Designing a minibinder against a YbaB/EbfC family protein

The surface the binder covered was a long, mostly helical face, where methionines, valines and isoleucines lay among aromatic rings and charged side chains. It belonged to a YbaB/EbfC DNA-binding family protein from Micromonosporaceae.

The target sequence was: MTSAWEARIEQGMAEVRRYQEDLARMQRSLLERNASVTTADRAITVVVGAQGDVQDIEFHGAAYRSMAGPDLAKAILGAYRQAREKMAAETDQVVRSFVERGTGIRDTMVGDNPLEELLGPIRRAARAAGGLDADPRGRN

The starting binder, 64 residues forming two helices, was: SNSSSSRSRRRRMEGLDIFEEAIEFVAEMVEEAEEEGDTERAEKLKQLLRLLIQTHEDIVRVLF

The predicted pose of the binder on its target:
Amino acid sequence: MTSAWEARIEQGMAEVRRYQEDLARMQRSLLERNASVTTADRAITVVVGAQGDVQDIEFHGAAYRSMAGPDLAKAILGAYRQAREKMAAETDQVVRSFVERGTGIRDTMVGDNPLEELLGPIRRAARAAGGLDADPRGRN
Amino acid sequence: SNSSSSRSRRRRMEGLDIFEEAIEFVAEMVEEAEEEGDTERAEKLKQLLRLLIQTHEDIVRVLF
């Protein structure tokens, strides 16, 4: 015969395991993600990974051959910064989604949730005793 | 302006705080079960606590 606390704990375990699996899957997906930015003149594409690393710089056509070195460097750096910003925004969106799902786990463990029934009898008795100690009715 | 970055950091900290509250609550339940000699309940609660702690560590790794 399953007690109320066993069912509550198992429900909590299942929710945490599912969240943990989703987090691990998200982490792997983030590590495999990249973001790319192509310059406005479409001559250069920079690809950035999840850790801010440059994964590729691609030149389209031959326009880069006629660019002065400082201009080429500036274009690459500009595309890199934009790619990092794009990657950060995507990461932030995914993280926000996970924070919102974590609220459900807290509600299971702490809030008005049945898991609060896992408080031991001693703690419940201490709450009740706090209210009973103040009875002044011992008077005549 | 700067509100988007600040809101993102605050929301990530709130997610961490939520798990810390759950960890503390479940840790108290473990102590109570052990004091009552309810070994089976204590063991199950420790499994839940371990998952929460591991999840907290994974969240820190991914967010920070």
């Amino acid at each position: 015969m399953t007690s109320a606390w066993e069912a509550r704990i198992e429900q909590g375990m299942a929710e945490v395991r599912r969240y943990q699996e989703d987090l691990a899957r998200m982490q792997r997906s983030l590590l495999e993600r990249n973001a790319s930015v192509t310059t406005a003149d479409r001559a250069i594409t920079v690809v950035v990974g999840a850790q801010g690393d440059v994964q590729d710089i691609e030149f389209h056509g031959a326009a880069y051959r006629s660019m002065a070195g400082p201009d080429l460097a500036k274009a690459i750096l500009g595309a890199y910064r934009q790619a990092r910003e794009k990657m950060a925004a995507e990461t932030d969106q995914v993280v926000r989604s996970f924070v919102e799902r974590g609220t459900g786990i807290r509600d299971t463990m702490v809030g008005d949730n049945p898991l609060e029934e896992l408080l031991g009898p001693i703690r419940r008795a201490a709450r009740a005793a706090g209210g009973l100690d103040a009875d002044p009715r011992g008077r005549n | 302006s700067n509100s988007s970055s600040s809101r993102s950091r605050r929301r990530r900290m709130e997610g961490l705080d939520i798990f810390e509250e759950a960890i503390e609550f479940v840790a108290e339940m473990v102590e109570e079960a052990e004091e009552e000699g309810d070994t089976e309940r204590a063991e199950k609660l420790k499994q839940l606590l371990r998952l929460l702690i591991q999840t907290h560590e994974d969240i820190v790794r991914v967010l920070f």

All structures were computer models, and all effects on binding were predicted from them rather than measured.

At the start, the binder's second helix laid L45, L48, L51 and L52 along a hydrophobic strip formed by target I9, M13 and V16. Its first helix ran from target V95 and R96, past M109, to L119 and R123. Each mutant was compared with the working design, meaning the best one so far, initially this starting binder.

R61->T, near the end of the second helix, left predicted binding about the same. Neither side chain kept a steady hold on the target, so there was apparently little to lose.

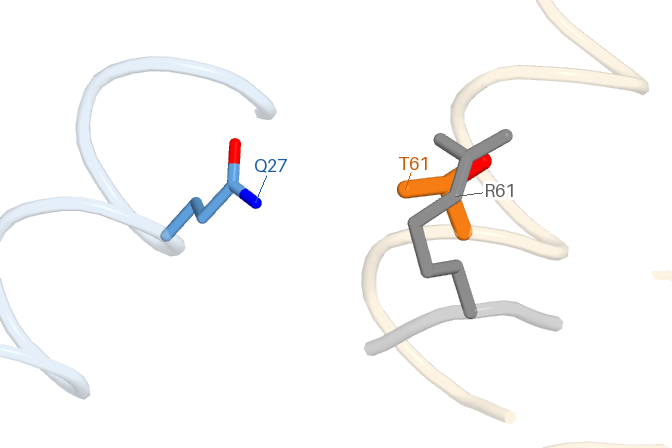
Binder R61->T near target Q27, with the old side chain in gray, the new one in orange and target residues in blue. The close-ups each come from a single predicted structure, whose polar contacts are dashed; a bond that most other predictions lack is treated as absent in the text.

A22->Q/E28->W, in the first helix, was predicted to be tolerated. The alanine had rested on target M109, whereas the longer glutamine hydrogen-bonded to the target backbone at G102, G104 and R106. Binder position 28 traded a salt bridge with target R123 for contact with target P136, and binder F19 and F25 lost some packing. Gains and losses may have cancelled.

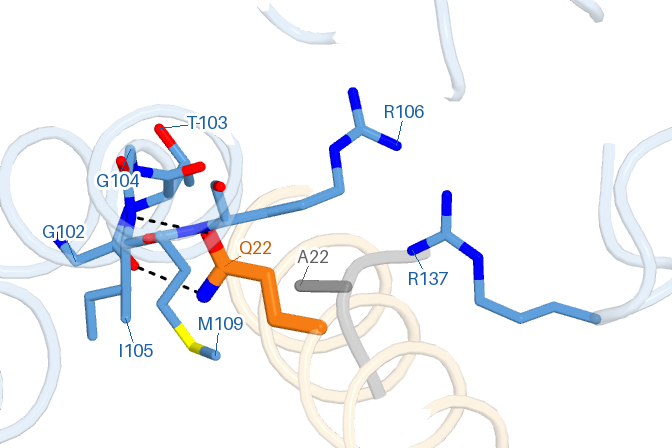
Binder A22->Q with target G102 through R106 and M109.

With E32->D/L52->F, the modelled interaction got weaker. The shorter acid moved its salt bridge from target R123 to R127, while the phenylalanine kept leucine's contact with target V16. Binder F19 came away from target I105, and binder A22 and F25 from target M109. This pair alone could not tell us which mutation was responsible.

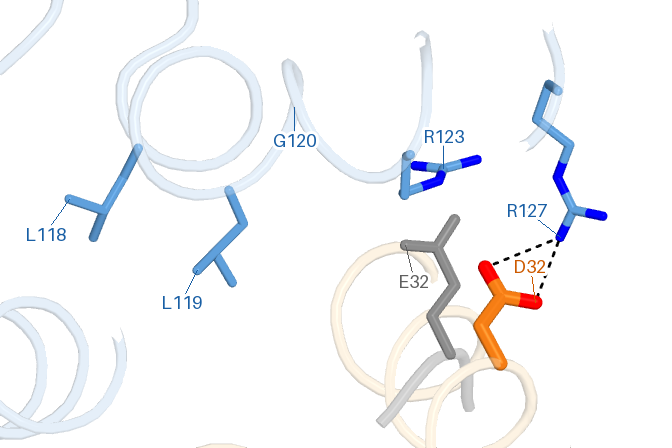
Binder E32->D with target L119, R123 and R127.

F25->A/L63->I made little difference to predicted binding. The ring had covered target M109, V110 and L119, while alanine met only target I122. At the binder's far end, isoleucine settled against target V95, which leucine had merely grazed. Either the ring was dispensable or the new contact made up for it.

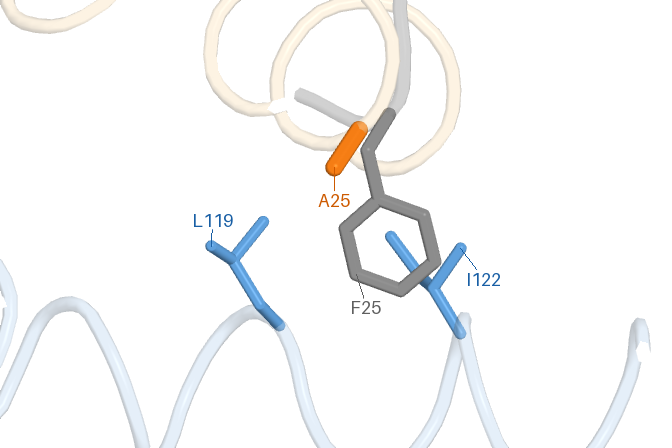
Binder F25->A near target L119 and I122, with the old binder laid onto the new pose.

L45->F/R61->Q weakened predicted binding. The phenylalanine kept leucine's contact with target I9 and reached target L119, but binder F25 lost target M109. Binder position 61 still had no steady partner, so a poor fit of the bulkier ring seemed the likelier cause, though it was not tested alone.

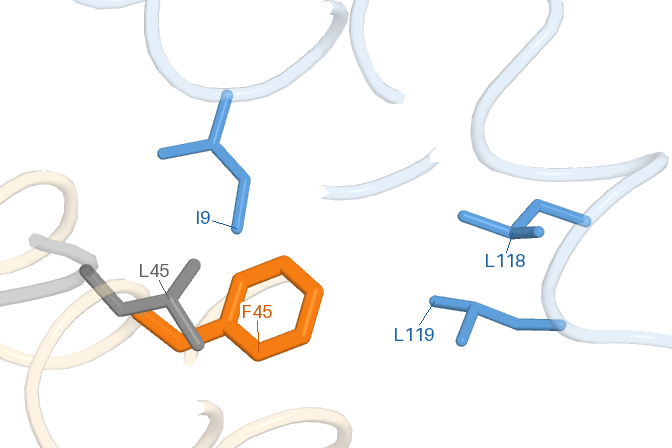
Binder L45->F with target I9, L118 and L119.

L48->V, midway along the second helix, was predicted to be severely damaging. Leucine had touched both target M13 and M109, spanning two stretches of the target chain. With valine, the binder could not be placed reliably. Valine is still hydrophobic, but it is shorter and less suited to a helix, and it may have failed to fill that space.

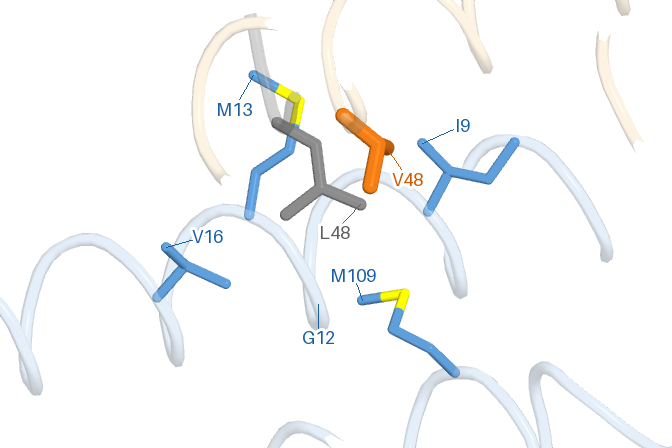
Binder L48->V with target I9, M13, V16 and M109.

After K44->Y, the modelled interaction held steady. Lysine had lain against target W5 and I9 and formed a salt bridge with target E10. Tyrosine gave up the charge but lay against all three, plus target E6, so its broad ring perhaps compensated.

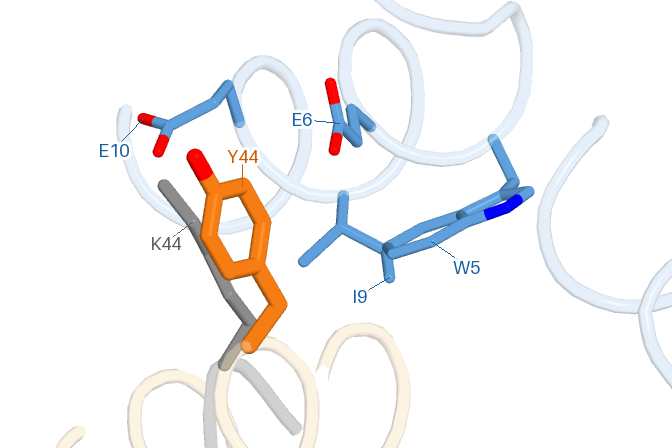
Binder K44->Y with target W5, E6, I9 and E10.

F25->D was predicted to be tolerated. Hydrophobic contact with target M109, V110 and L119 gave way to a salt bridge with target R123. The binder shifted, and its I18, F19 and A22 lost contacts. This single mutation suggested that the ring was not essential.

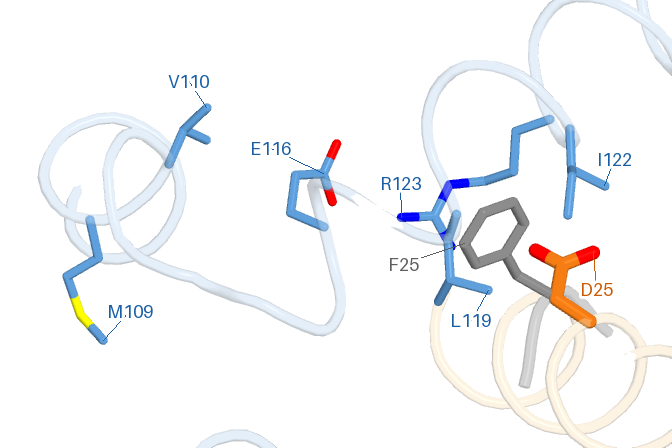
Binder F25->D with target M109, V110, L119 and R123.

For K44->N/T55->K, predicted binding was far weaker. Binder K44 had engaged target W5, I9 and E10, and binder T55 had rested on target Y19. No trustworthy arrangement emerged for the mutant. Shortening one side chain and adding a charge beside the hydrophobic strip could each have contributed.

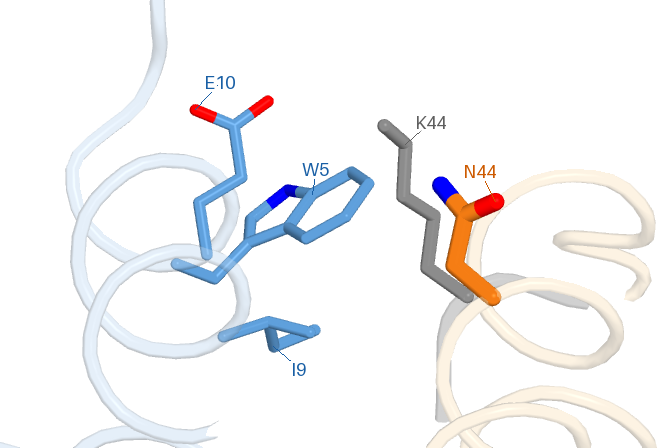
Binder K44->N near target W5, I9 and E10, with the mutant laid onto the earlier design's pose.

K44->D/L51->N made the modelled interaction much weaker, and left the binder's placement uncertain. Aspartate would put a negative charge near target E10, lysine's former partner, while asparagine would put a polar group where leucine had covered target M13, V16 and R17. Either could have hurt.

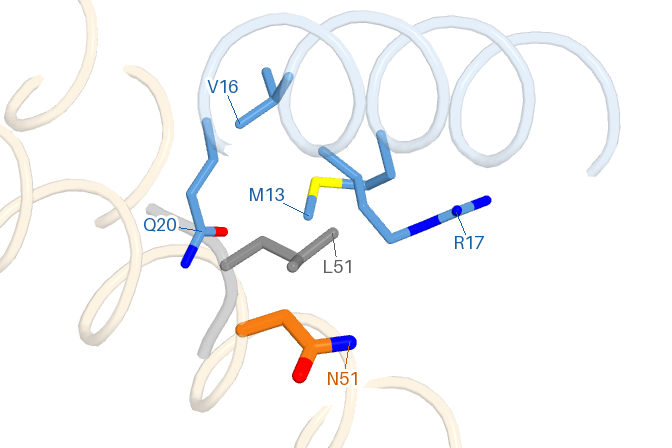
Binder L51->N with target M13, V16, R17 and Q20.

L52->F, now on its own, was predicted to be damaging. The ring kept target V16 and added target M109, but binder A22 and F25 lost that methionine, and binder F19 lost target I105. The same losses had appeared in the earlier pair, suggesting that extra bulk here crowded the first helix away.

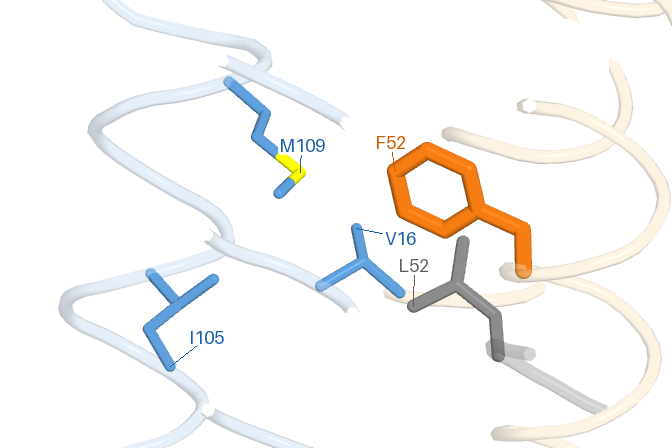
Binder L52->F with target V16, I105 and M109.

E28->G left predicted binding essentially unchanged. The salt bridge to target R123 disappeared and glycine put nothing in its place, so that charge pair probably contributed little.

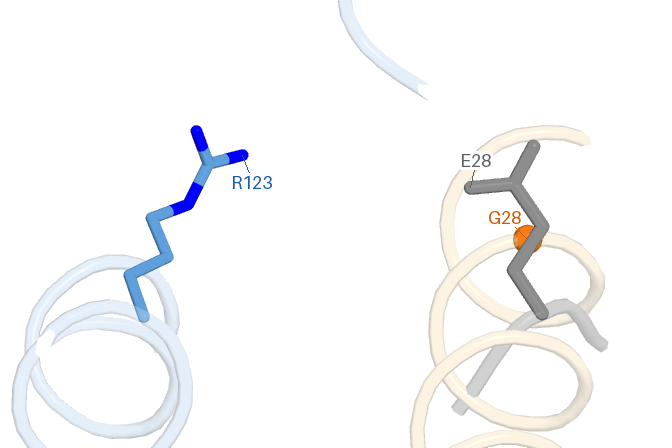
Binder E28->G with target R123.

S8->R/Q54->T was neutral in the predictions. Serine had only brushed target D92, whereas arginine lay against target A88 and D92 and hydrogen-bonded to the alanine's backbone. Binder position 54 stayed at the fringe of target Q20, and binder T55 lost target Y19. The added contacts brought no net benefit.

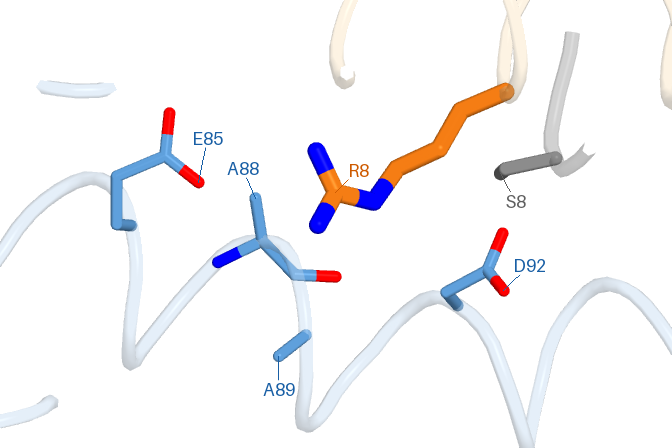
Binder S8->R with target E85, A88, A89 and D92.

With F19->L/L48->E, predicted binding fell sharply. Binder F19 had touched target Y19 and I105, and binder L48 had spanned target M13 and M109. The mutant gave no dependable model. Burying an acid among methionines was a plausible cause, though the lost ring might also have mattered.

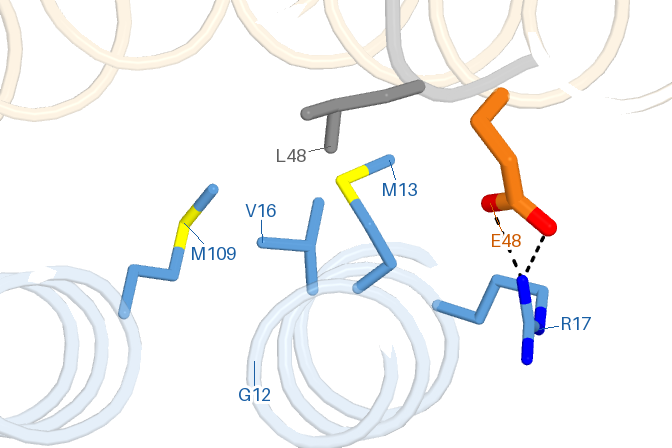
Binder L48->E with target M13, V16, R17 and M109.

L48->R alone made the modelled interaction far weaker, again with no reliable placement. A long, charged side chain presumably fitted poorly between target M13 and M109. Taken with the valine result, this implied that the site needed leucine's shape as well as its hydrophobicity.

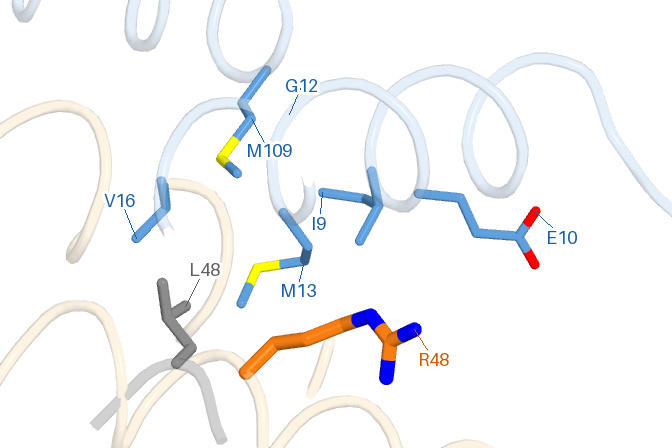
Binder L48->R with target I9, M13, V16 and M109.

E36->R/T55->L was predicted to be tolerated. Binder position 36 had no lasting partner either way. Leucine kept threonine's contact with target Y19 and added target V16 and Q20, but the binder shifted, and its R11, I18 and F19 lost packing. A gain on one helix may have been paid for on the other.

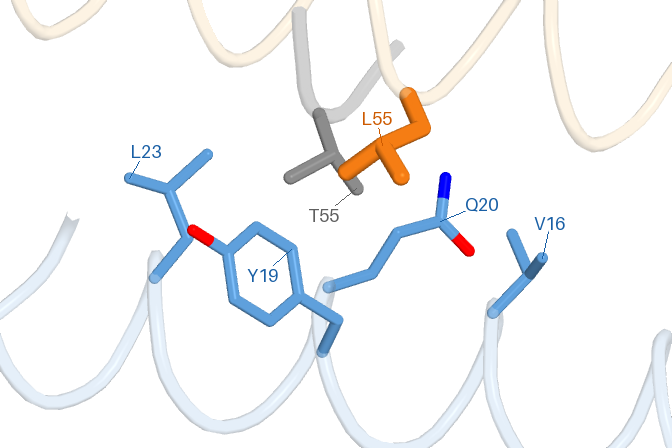
Binder T55->L with target V16, Y19, Q20 and L23.

With S4->P/M29->L, the modelled interaction got stronger, and this mutant replaced the starting binder as the working design. Binder position 4, in a loop, made no steady contact before or after. Methionine had touched target L118, while leucine touched target L118 and L119, and binder F25 gained target L115. Better hydrophobic packing was one possible explanation, but the two mutations were not separated.

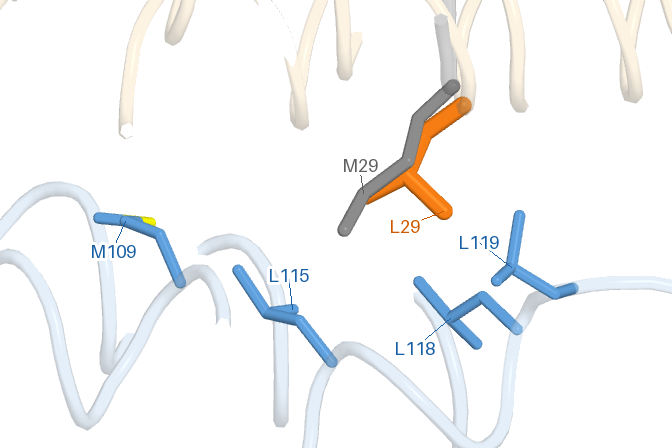
Binder M29->L with target M109, L115, L118 and L119.

R11->I, early in the first helix, was predicted to be advantageous and was carried forward. In the working design, arginine had formed a salt bridge with target D92 but also sat close to the positive target R96. Isoleucine kept contact with that arginine without the like charge, and binder S8 gained a hydrogen bond to target D92, although binder T55 lost target Y19. Relief of repulsion probably outweighed the lost salt bridge.

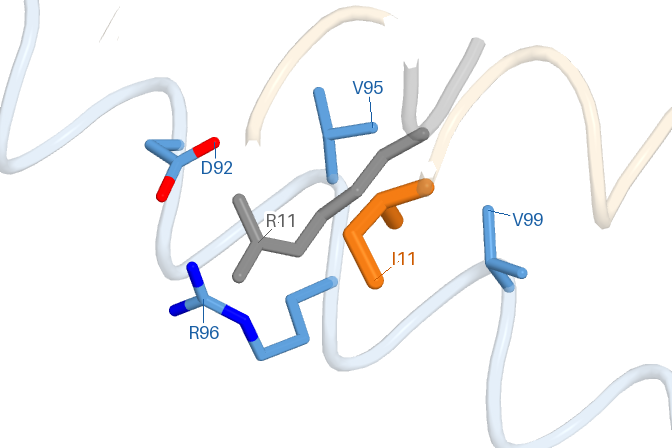
Binder R11->I with target D92, V95, R96 and V99.

G15->L/L29->M strengthened predicted binding and became the working design. Glycine had scarcely reached target V99, whereas leucine nestled against target F98 and V99. Binder I18, F19 and E21 gained contacts with target V99, G102 and R106, respectively. The restored methionine had no steady partner, giving up target L118 and L119, and binder F25 lost target L115 and L119. Filling a hydrophobic gap with a helix-favoring residue seemed a reasonable explanation, though neither mutation was tested alone.

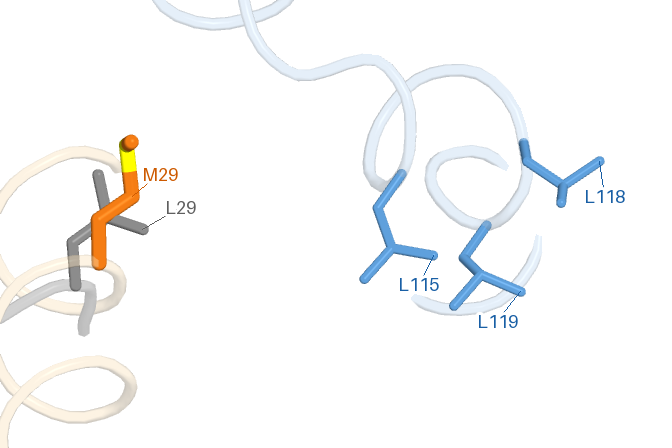
Binder L29->M with target L115, L118 and L119.

That mutant was the best design overall, with a confidently modelled interface and predicted binding far stronger than at the start. It carried S4->P/R11->I/G15->L, position 29 having returned to methionine.

Its sequence was: SNSPSSRSRRIRMELLDIFEEAIEFVAEMVEEAEEEGDTERAEKLKQLLRLLIQTHEDIVRVLF

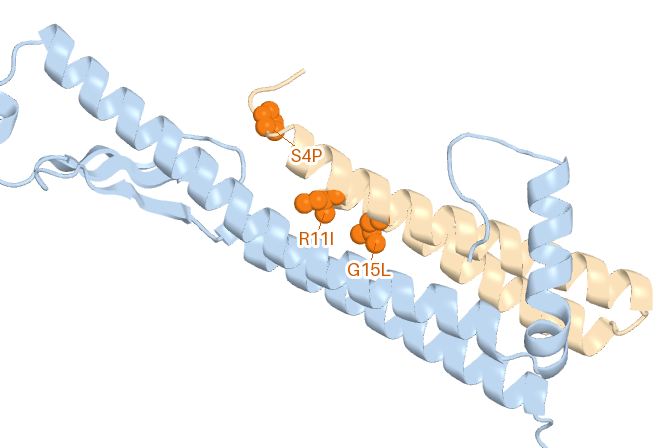
The final complex, with the target in pale blue, the binder in pale orange and side chains that differ from the start as orange spheres.

So what did this target want from a binder? The predictions favored a row of leucines at binder positions 45, 48, 51 and 52, laid against target I9, M13, V16 and M109, with the clearest evidence for binder L48. Beside that row, binder position 44 accepted lysine or tyrosine against target W5, and position 55 accepted threonine or leucine. On the first helix, they favored an uncharged, hydrophobic residue at position 11, next to target R96, and the best design also placed binder L15, I18 and F19 along target F98 through R106. Binder positions 25, 28 and 61 were forgiving.

The predictions argued against a shorter or charged side chain at binder position 48 and an aromatic ring at 52. Less certainly, because these came only in pairs, they also disfavored a ring at 45, short polar residues at 44 and 51, and lysine at 55.